# Swapping side chains on an antibody against a Corynebacterium protein

The target is an IrrE N-terminal-like domain-containing protein from Corynebacterium.

Target sequence: MIDALIDVAEARGYQVRWHLGGPKAAWLPHQRAVTLRHGMSDADTLCALAHELGHAHYGDPPGCDPACEQRADRFAARLLISPVEYAAAERAYGPHAAHIAHELGVTVHLVHVWRTMTHIQITA

Starting antibody Fv, numbered sequentially along each chain: VH: QVQLVQSGAEVKKPGSSVKVSCKASGYTSTFYQDHWVRQAPGQGLEWIGVIYPIFDVIAYNQKFKGRATITADKSTSTAYMELSSLRSEDTAVYYCARIQFIPKRSSYDLDVWGQGTLVTVSS VL: QIQLTQSPSSLSASVGDRVTITCSASSSVSDVYWYQQKPGKAPKAWIYKTSNLESGVPSRFSGSGSGTDYTLTISSLQPEDFATYYCQQYKSLRLTFGGGTKVEIK

Predicted starting complex, target first:
């Protein structure tokens, strides 16, 4: 699945660069690149790449503000978390975000992001 | 869960164009690729191209570049494949098929297929 | 760019026979995917990621391989297994299919 997102980056003319140490990921629009740290879990790598592709999708500047970061997070959540699969995981394992994240193959952070997008609709 | 329903059979003259539609119904995620595959009578499967709708990324088999046009309308959950300058050898069943990306499964198979659309090109 | 060569293109076999179908790639691939197709119907996903059976696929089917050489094996052929089988690979947004192997009654 990580390869499917790498394919997107490359098809849009962006390089995906891997590095040891440093930040998990970065959006480098002036270099036409996205960076990823080696040695992360599959869930961390997938979610980080999806987030940076959110910046690419919206044409964000480097080092964008909190609203821009939130938009990239929401992009990643919509991309990687299915409402049907989320509901099934929640029914099977309860509301604990860590258990749901493990079952869905994503990060806990992204589960929290996804909940902020759909929680109002669920409670209404 | 997802079903792909294609437009009906078509009979076309050489030199004309055909546009086949593929409507997704049921639950759909945004993380998928829609592929187009054809099969001439008695022949194997031939890949035409792909669209990745959320990213507006499209790729074609080089054989069809210049004749095939793949598009999607996200508001109607419908993908389209148009083939121009039709020849008799374009007579085939045209399939749409989907790769659904699920993080936990992480596979690249066409797990959902449309019913197929027969396109017959004859004078 | 990557070509898949299936062998044989067709075979005749009897119920109960062990059947092996090969799929050879022109360069190394990560995995191969298998489809079963019966006349007049769309292909069905059959084996994913080289060796994993799709839901409802009988345990007499198995897949194996790595690098350039992959196989689908039916340990004891049944009447419902007479079909055409296709292998597929995915790389860089592109799919390639093998030419197919038609399994027929002897």

Every structure and binding effect described here is a computational prediction, not a measurement.

## Round 1

Do heavy-chain p.Phe31Trp and p.Ile54Pro, with light-chain p.Tyr90Trp, make a tighter or a looser binder? Far looser, the prediction says.

At the start, heavy-chain Phe31 nestles among target Met1, Ala4, Leu5, Leu79 and Leu80, heavy-chain Ile54 touches target Leu79, and light-chain Tyr90 hydrogen-bonds to target Asp7. The variant cannot be placed reliably. Bulky tryptophans or a rigid proline may spoil the fit.

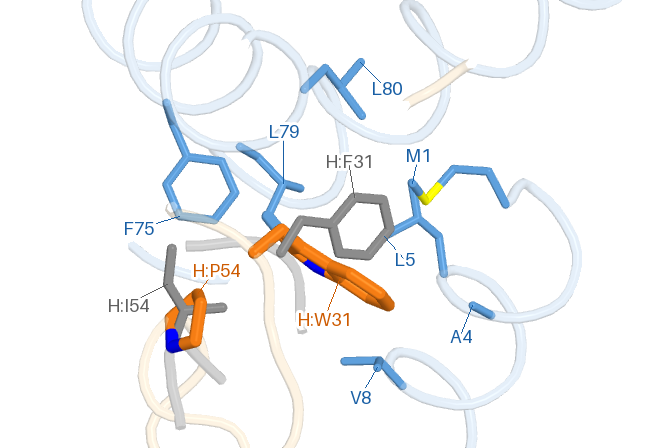
Heavy-chain p.Phe31Trp and p.Ile54Pro near target Leu5 and Leu79, with old side chains gray, new ones orange and target residues blue. Dashes in these pictures mark polar contacts in a single prediction; the description keeps to bonds found in a majority of the models.

## Round 2

Is heavy-chain p.Lys104Ile a good or a bad idea for binding? A good one: predicted affinity rises, and this becomes the working design.

The lysine, in CDR-H3, hydrogen-bonds to the backbone of target His102. Isoleucine instead rests against target Gly105 and forms a backbone-to-backbone hydrogen bond with target Leu104. Shedding a long, charged side chain may help the loop settle.

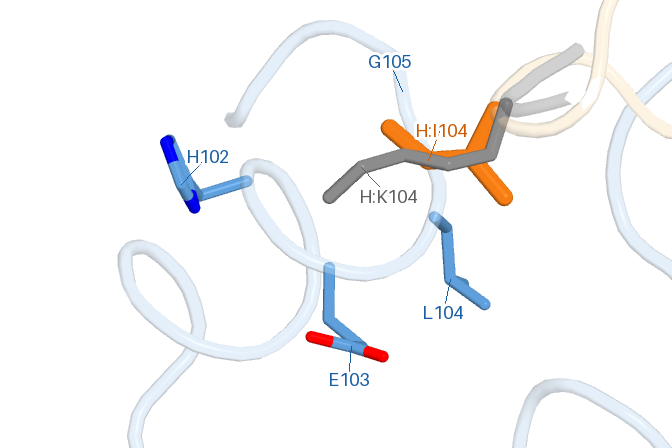
Heavy-chain p.Lys104Ile beside target His102, Leu104 and Gly105.

## Round 3

What do heavy-chain p.Tyr27Asn and light-chain p.Ser92Tyr and p.Leu93Trp do to affinity? They are predicted to reduce it sharply.

Beforehand, heavy-chain Tyr27 hydrogen-bonds to target Ser82 and leans on Val84. Light-chain Leu93 sits against target Asp7 and bonds to it through the backbone, while light-chain Ser92 only grazes it. No dependable binding arrangement emerges afterward, perhaps because two adjacent aromatics crowd that aspartate.

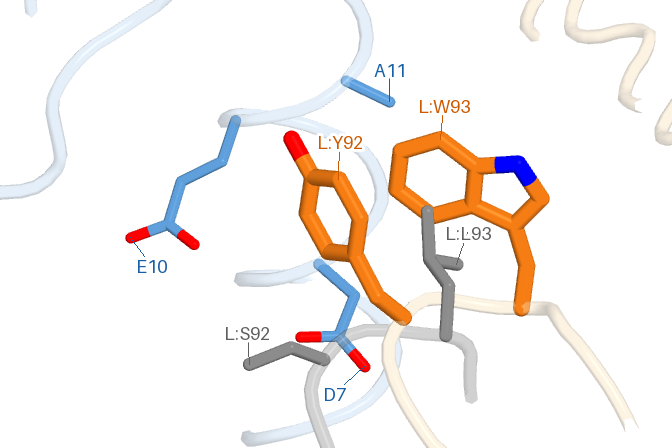
Light-chain p.Leu93Trp and p.Ser92Tyr near target Asp7, Glu10 and Ala11.

## Round 4

Do heavy-chain p.Pro103Thr, p.Ile104Lys and p.Tyr108Ser weaken binding? Yes, predicted binding falls steeply.

Besides undoing round 2, these swaps remove a proline lodged among target Met1, Leu46, Leu80 and Val106, and a tyrosine that hydrogen-bonds to the backbone of target Met1 and Ala4. The variant's position is uncertain, but losing both rings plausibly loosens the grip of CDR-H3.

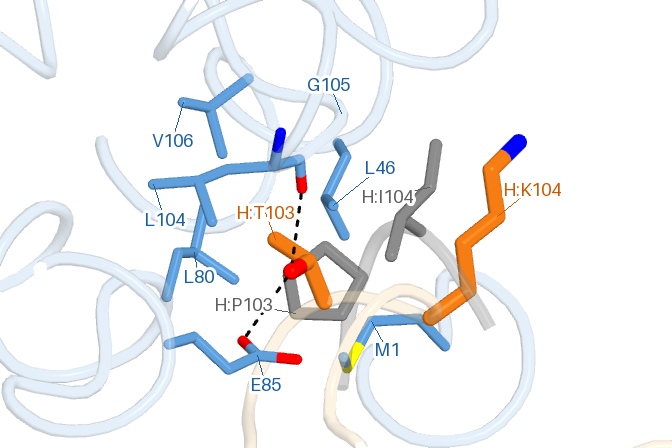
Heavy-chain p.Pro103Thr and p.Ile104Lys near target Leu46, Leu80 and Val106.

## Round 5

What's the binding verdict on heavy-chain p.Gln33Phe and p.Tyr52Ile? Favorable: modelled binding is stronger, and both join the working design.

The glutamine has no lasting contact, whereas phenylalanine reaches target Val8, which isoleucine touches just as the tyrosine does. Heavy-chain Phe31 trades target Leu80 for Val8, heavy-chain Thr30 gains a hydrogen bond to the backbone of target Arg78, and heavy-chain Val57 leaves target Ala11. Enclosing Val8 in nonpolar side chains probably helps, though neither swap can be credited alone.

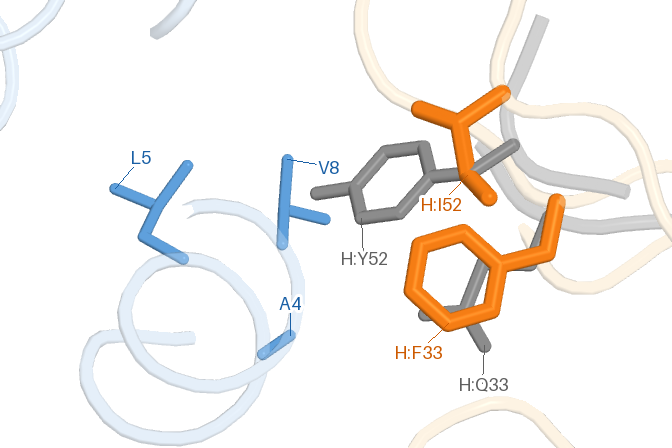
Heavy-chain p.Tyr52Ile and p.Gln33Phe beside target Ala4, Leu5 and Val8.

## Round 6

Is binding tighter or looser with heavy-chain p.Phe55Leu, p.Pro103Arg and p.Ile104Met? It is predicted to be much looser than in the working design.

Heavy-chain Phe55 spans target Leu5, Val8, Leu53, Phe75 and Leu79; of these, leucine keeps only Val8 and Phe75. Arginine exchanges the proline's nonpolar contacts for a salt bridge to target Glu103, and methionine touches target Gly105 instead of Leu104. Heavy-chain Phe31 and Ile52 also lose target Val8. The new charge pair apparently cannot repay so much lost packing.

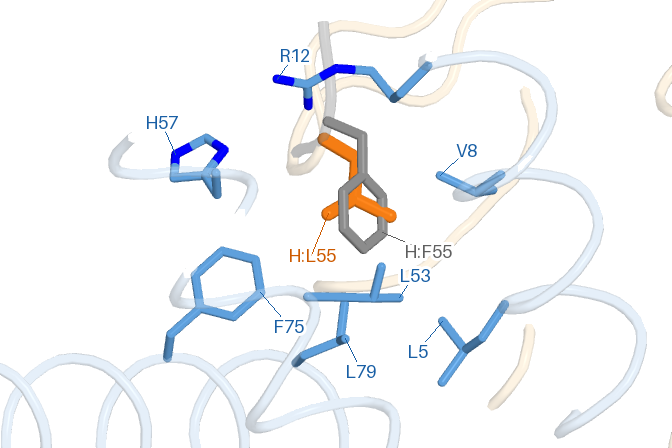
Heavy-chain p.Phe55Leu among target Leu5, Val8, Leu53, Phe75 and Leu79.

## Round 7

Light-chain p.Val32Ile: good idea or bad idea? Neither, really. Predicted binding holds steady, and the swap is not kept.

Neither side chain makes sustained contact with the target, so the extra carbon probably has nothing there to act on.

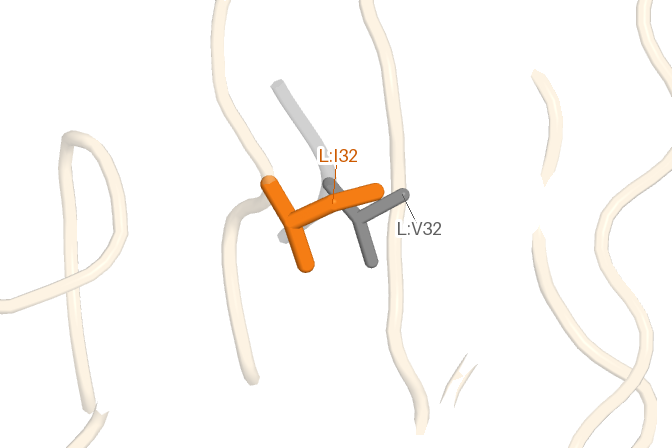
Light-chain p.Val32Ile, with no target residue close enough to draw.

## Round 8

What does heavy-chain p.Ile102Lys do to affinity? It leaves the prediction about level, so the working design stands.

Isoleucine only brushes target Met1 and Glu85, while lysine lies against Glu85 and forms a salt bridge. The cost of pulling both charges away from water may cancel their attraction.

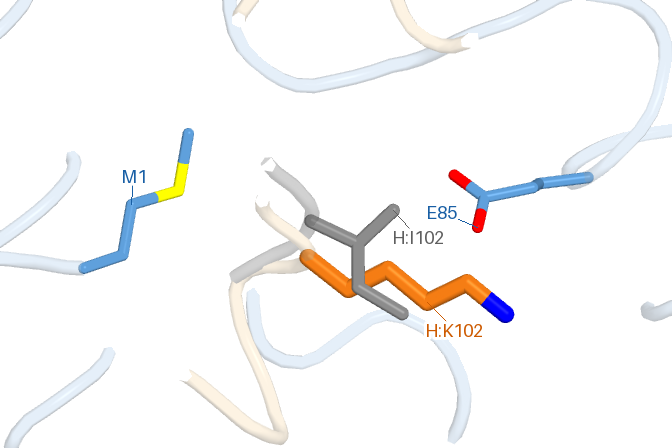
Heavy-chain p.Ile102Lys near target Met1 and Glu85.

## Round 9

Do heavy-chain p.Ile54Val and p.Ile102Thr, with light-chain p.Val32Ile, weaken binding? No, they are predicted to strengthen it, and all three carry forward.

Heavy-chain Val54 keeps target Leu79 but gives up Phe75. Heavy-chain Thr102 skims target Met1 and Glu85 like its predecessor, and the light-chain swap, neutral alone in round 7, still makes no steady contact. These contacts do not explain the gain.

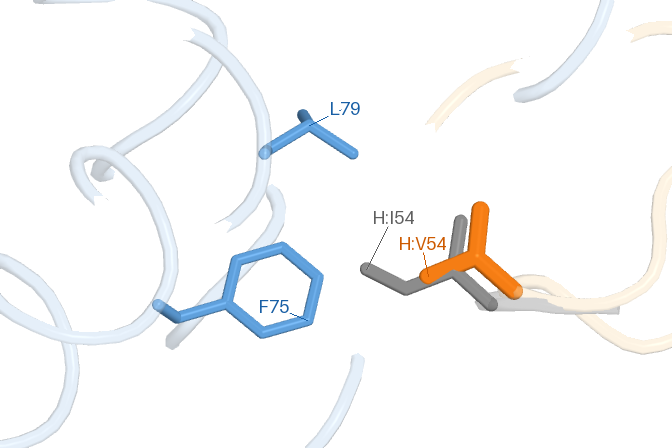
Heavy-chain p.Ile54Val beside target Phe75 and Leu79.

## Round 10

What's the verdict on heavy-chain p.Phe55Ile, p.Phe101Ile and p.Thr102Glu? Unfavorable: computed binding is far weaker.

Heavy-chain Ile55 holds target Val8 and Phe75 but misses Leu5, Leu53 and Leu79. Heavy-chain Ile101 preserves contact with target Met1 and Ala4, and the glutamate hardly reaches Met1. Heavy-chain Tyr27 and Thr30 also lose packing, although light-chain Leu93 picks up target Ala11. An underfilled pocket around heavy-chain position 55 is a likely contributor.

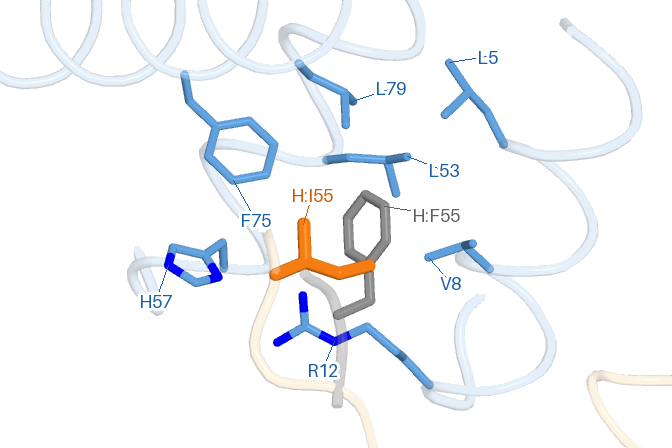
Heavy-chain p.Phe55Ile among target Leu5, Val8, Leu53, Phe75 and Leu79.

## Round 11

Do heavy-chain p.Phe55Met, p.Pro103Asp and p.Tyr108His give a tighter or a looser binder? Looser, by prediction.

Methionine retains only target Val8 from the phenylalanine's pocket, while adding a backbone hydrogen bond to target Arg12. Aspartate leaves the proline's nonpolar patch for target Leu104, and histidine stays against target Ala4 but moves its hydrogen bond to Asp3. Heavy-chain Ile104 gains contacts with target Ile2, Leu46 and the Leu104 backbone, which may cushion the loss.

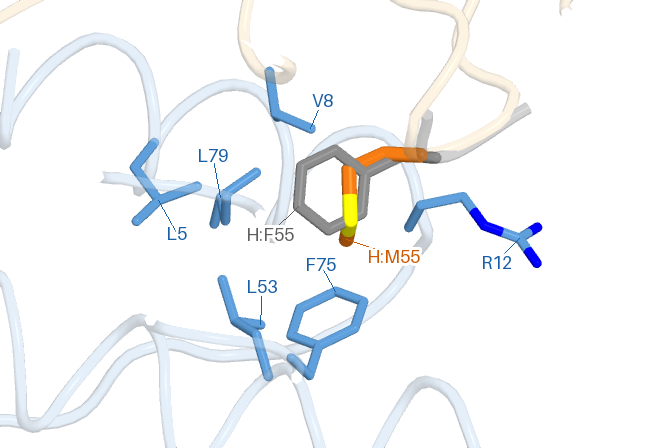
Heavy-chain p.Phe55Met near target Val8, Arg12 and Phe75.

## Round 12

Are heavy-chain p.Ile104Ala and light-chain p.Ser92Thr a good or a bad idea? Neither: expected binding is about the same, and they are set aside.

By now the isoleucine only grazes target Leu104 and Gly105, and alanine has no stable contact. Threonine, like serine, just skims target Asp7. This suggests that round 2 owes more to removing lysine than to adding isoleucine.

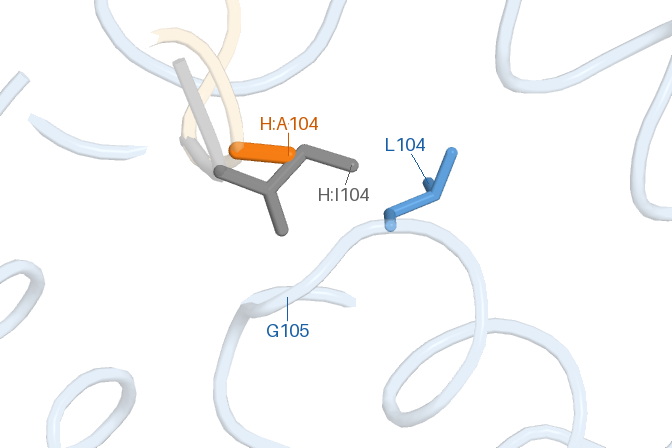
Heavy-chain p.Ile104Ala near target Leu104 and Gly105.

## Round 13

What do heavy-chain p.Tyr27Phe and p.Arg105Tyr do to affinity? They leave it essentially alone in the prediction, and neither is adopted.

Phenylalanine loses the tyrosine's hold on target Ser82, Val84 and Glu85, hydrogen bonds included, and heavy-chain position 105 loses its backbone bond to target Met1. Heavy-chain Thr30 sheds packing too. In possible compensation, heavy-chain Thr28 meets target Val84 and heavy-chain Ser106 bonds to the backbone of target Met1.

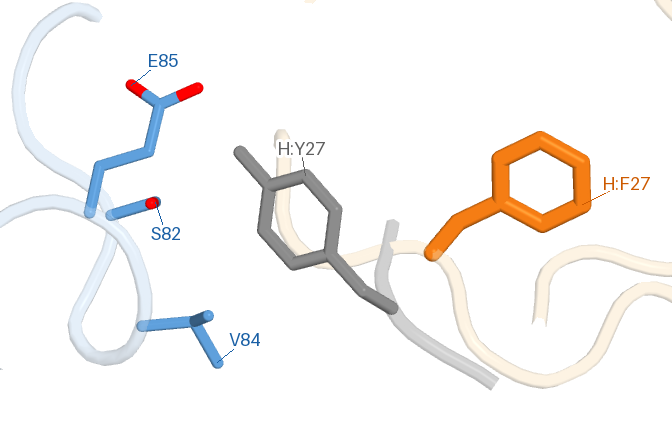
Heavy-chain p.Tyr27Phe beside target Ser82, Val84 and Glu85.

## Round 14

Do heavy-chain p.Ile52Leu, p.Pro103Leu and p.Arg105Ile weaken binding? Yes, and the predicted drop is large.

Heavy-chain Leu103 makes broad contact, reaching target Met1, Ile81 and Leu104 while giving up Leu46 and Gly105. Meanwhile, heavy-chain Leu52 scarcely meets target Val8, heavy-chain Phe33 loses it, and heavy-chain Ile105 lacks the backbone bond to target Met1. A bulkier residue in place of proline may shift the antibody, or leucine's different branching may suit Val8 poorly.

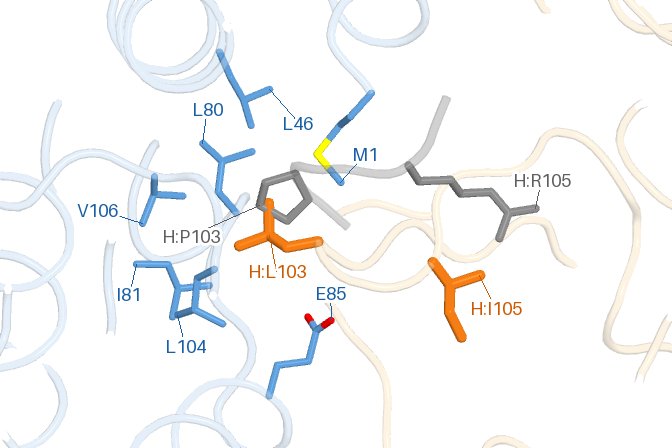
Heavy-chain p.Pro103Leu and p.Arg105Ile near target Met1, Leu80, Glu85 and Val106.

## Round 15

What's the binding verdict on light-chain p.Leu93Ile? Indifferent: no real change is predicted, so leucine stays.

Both isomers rest against target Asp7, which seems to tolerate either shape. New contacts from heavy-chain Ile104 and Ser106, to target Leu104 and Met1 respectively, bring no evident benefit.

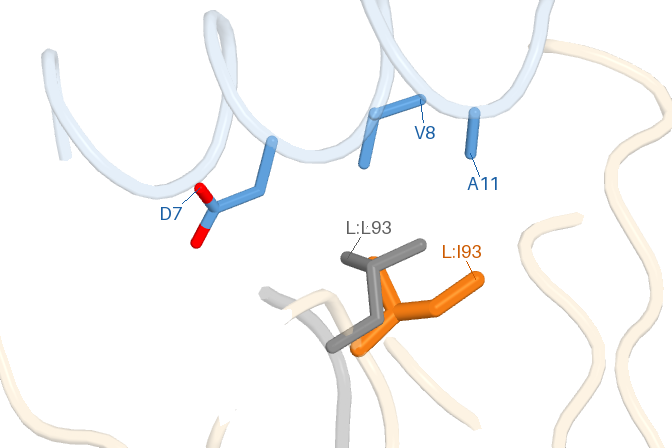
Light-chain p.Leu93Ile beside target Asp7, Val8 and Ala11.

## Round 16

Is the variant with heavy-chain p.Phe55Leu and p.Thr102Pro tighter or looser? It is computed to bind far more loosely.

Leucine again misses target Leu5, Leu53 and Leu79, despite gaining a backbone hydrogen bond to Arg12. Proline, like threonine, only brushes target Met1 and Glu85, while heavy-chain Tyr27, Thr30 and Ile52 each lose packing. The missing aromatic ring is the likelier cause, though proline could also distort CDR-H3.

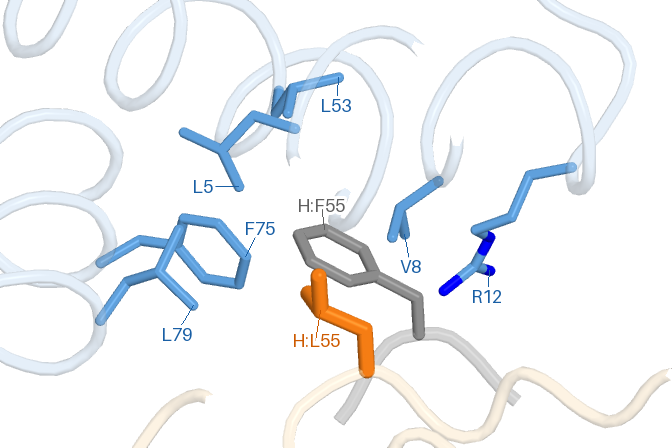
Heavy-chain p.Phe55Leu near target Leu5, Arg12, Leu53 and Leu79.

## What the target wants

The best design comes from round 9 and is predicted to bind far better than the start, with a confidently modelled interface. It carries heavy-chain p.Gln33Phe, p.Tyr52Ile, p.Ile54Val, p.Ile102Thr and p.Lys104Ile, plus light-chain p.Val32Ile.

Final sequence: VH: QVQLVQSGAEVKKPGSSVKVSCKASGYTSTFYFDHWVRQAPGQGLEWIGVIIPVFDVIAYNQKFKGRATITADKSTSTAYMELSSLRSEDTAVYYCARIQFTPIRSSYDLDVWGQGTLVTVSS VL: QIQLTQSPSSLSASVGDRVTITCSASSSVSDIYWYQQKPGKAPKAWIYKTSNLESGVPSRFSGSGSGTDYTLTISSLQPEDFATYYCQQYKSLRLTFGGGTKVEIK

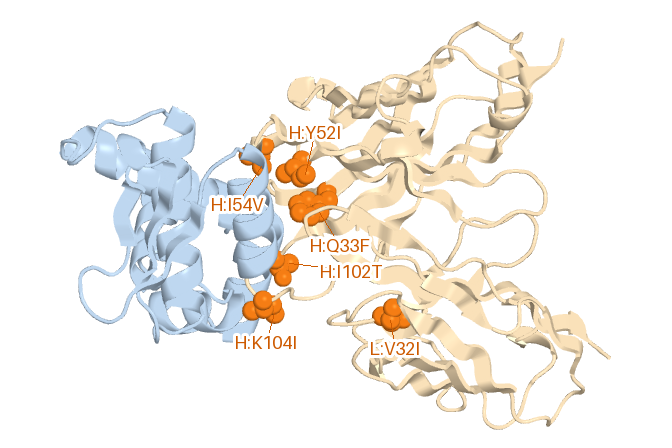
The final complex, with the target pale blue, the binder pale orange and side chains that differ from the start as orange spheres.

The predictions favor a closely fitted nonpolar core supplied by the heavy chain. Its Phe31, Phe33 and Ile52 gather around target Val8, its aromatic Phe55 reaches target Leu5, Leu53, Phe75 and Leu79, and its compact Pro103 fits against target Leu46, Leu80 and Val106. Tyrosines add hydrogen bonds, from heavy-chain 108 to the backbone of target Ala4 and from light-chain 90 to target Asp7.

Heavy-chain position 104 appears content with a neutral side chain, and conservative swaps are tolerated at light-chain 32, 92 and 93. The predictions argue against uncovering target Val8 or trading nonpolar packing for salt bridges. Above all, they favor keeping heavy-chain Phe55 and Pro103: every variant replacing either fares worse, although each also carries other swaps.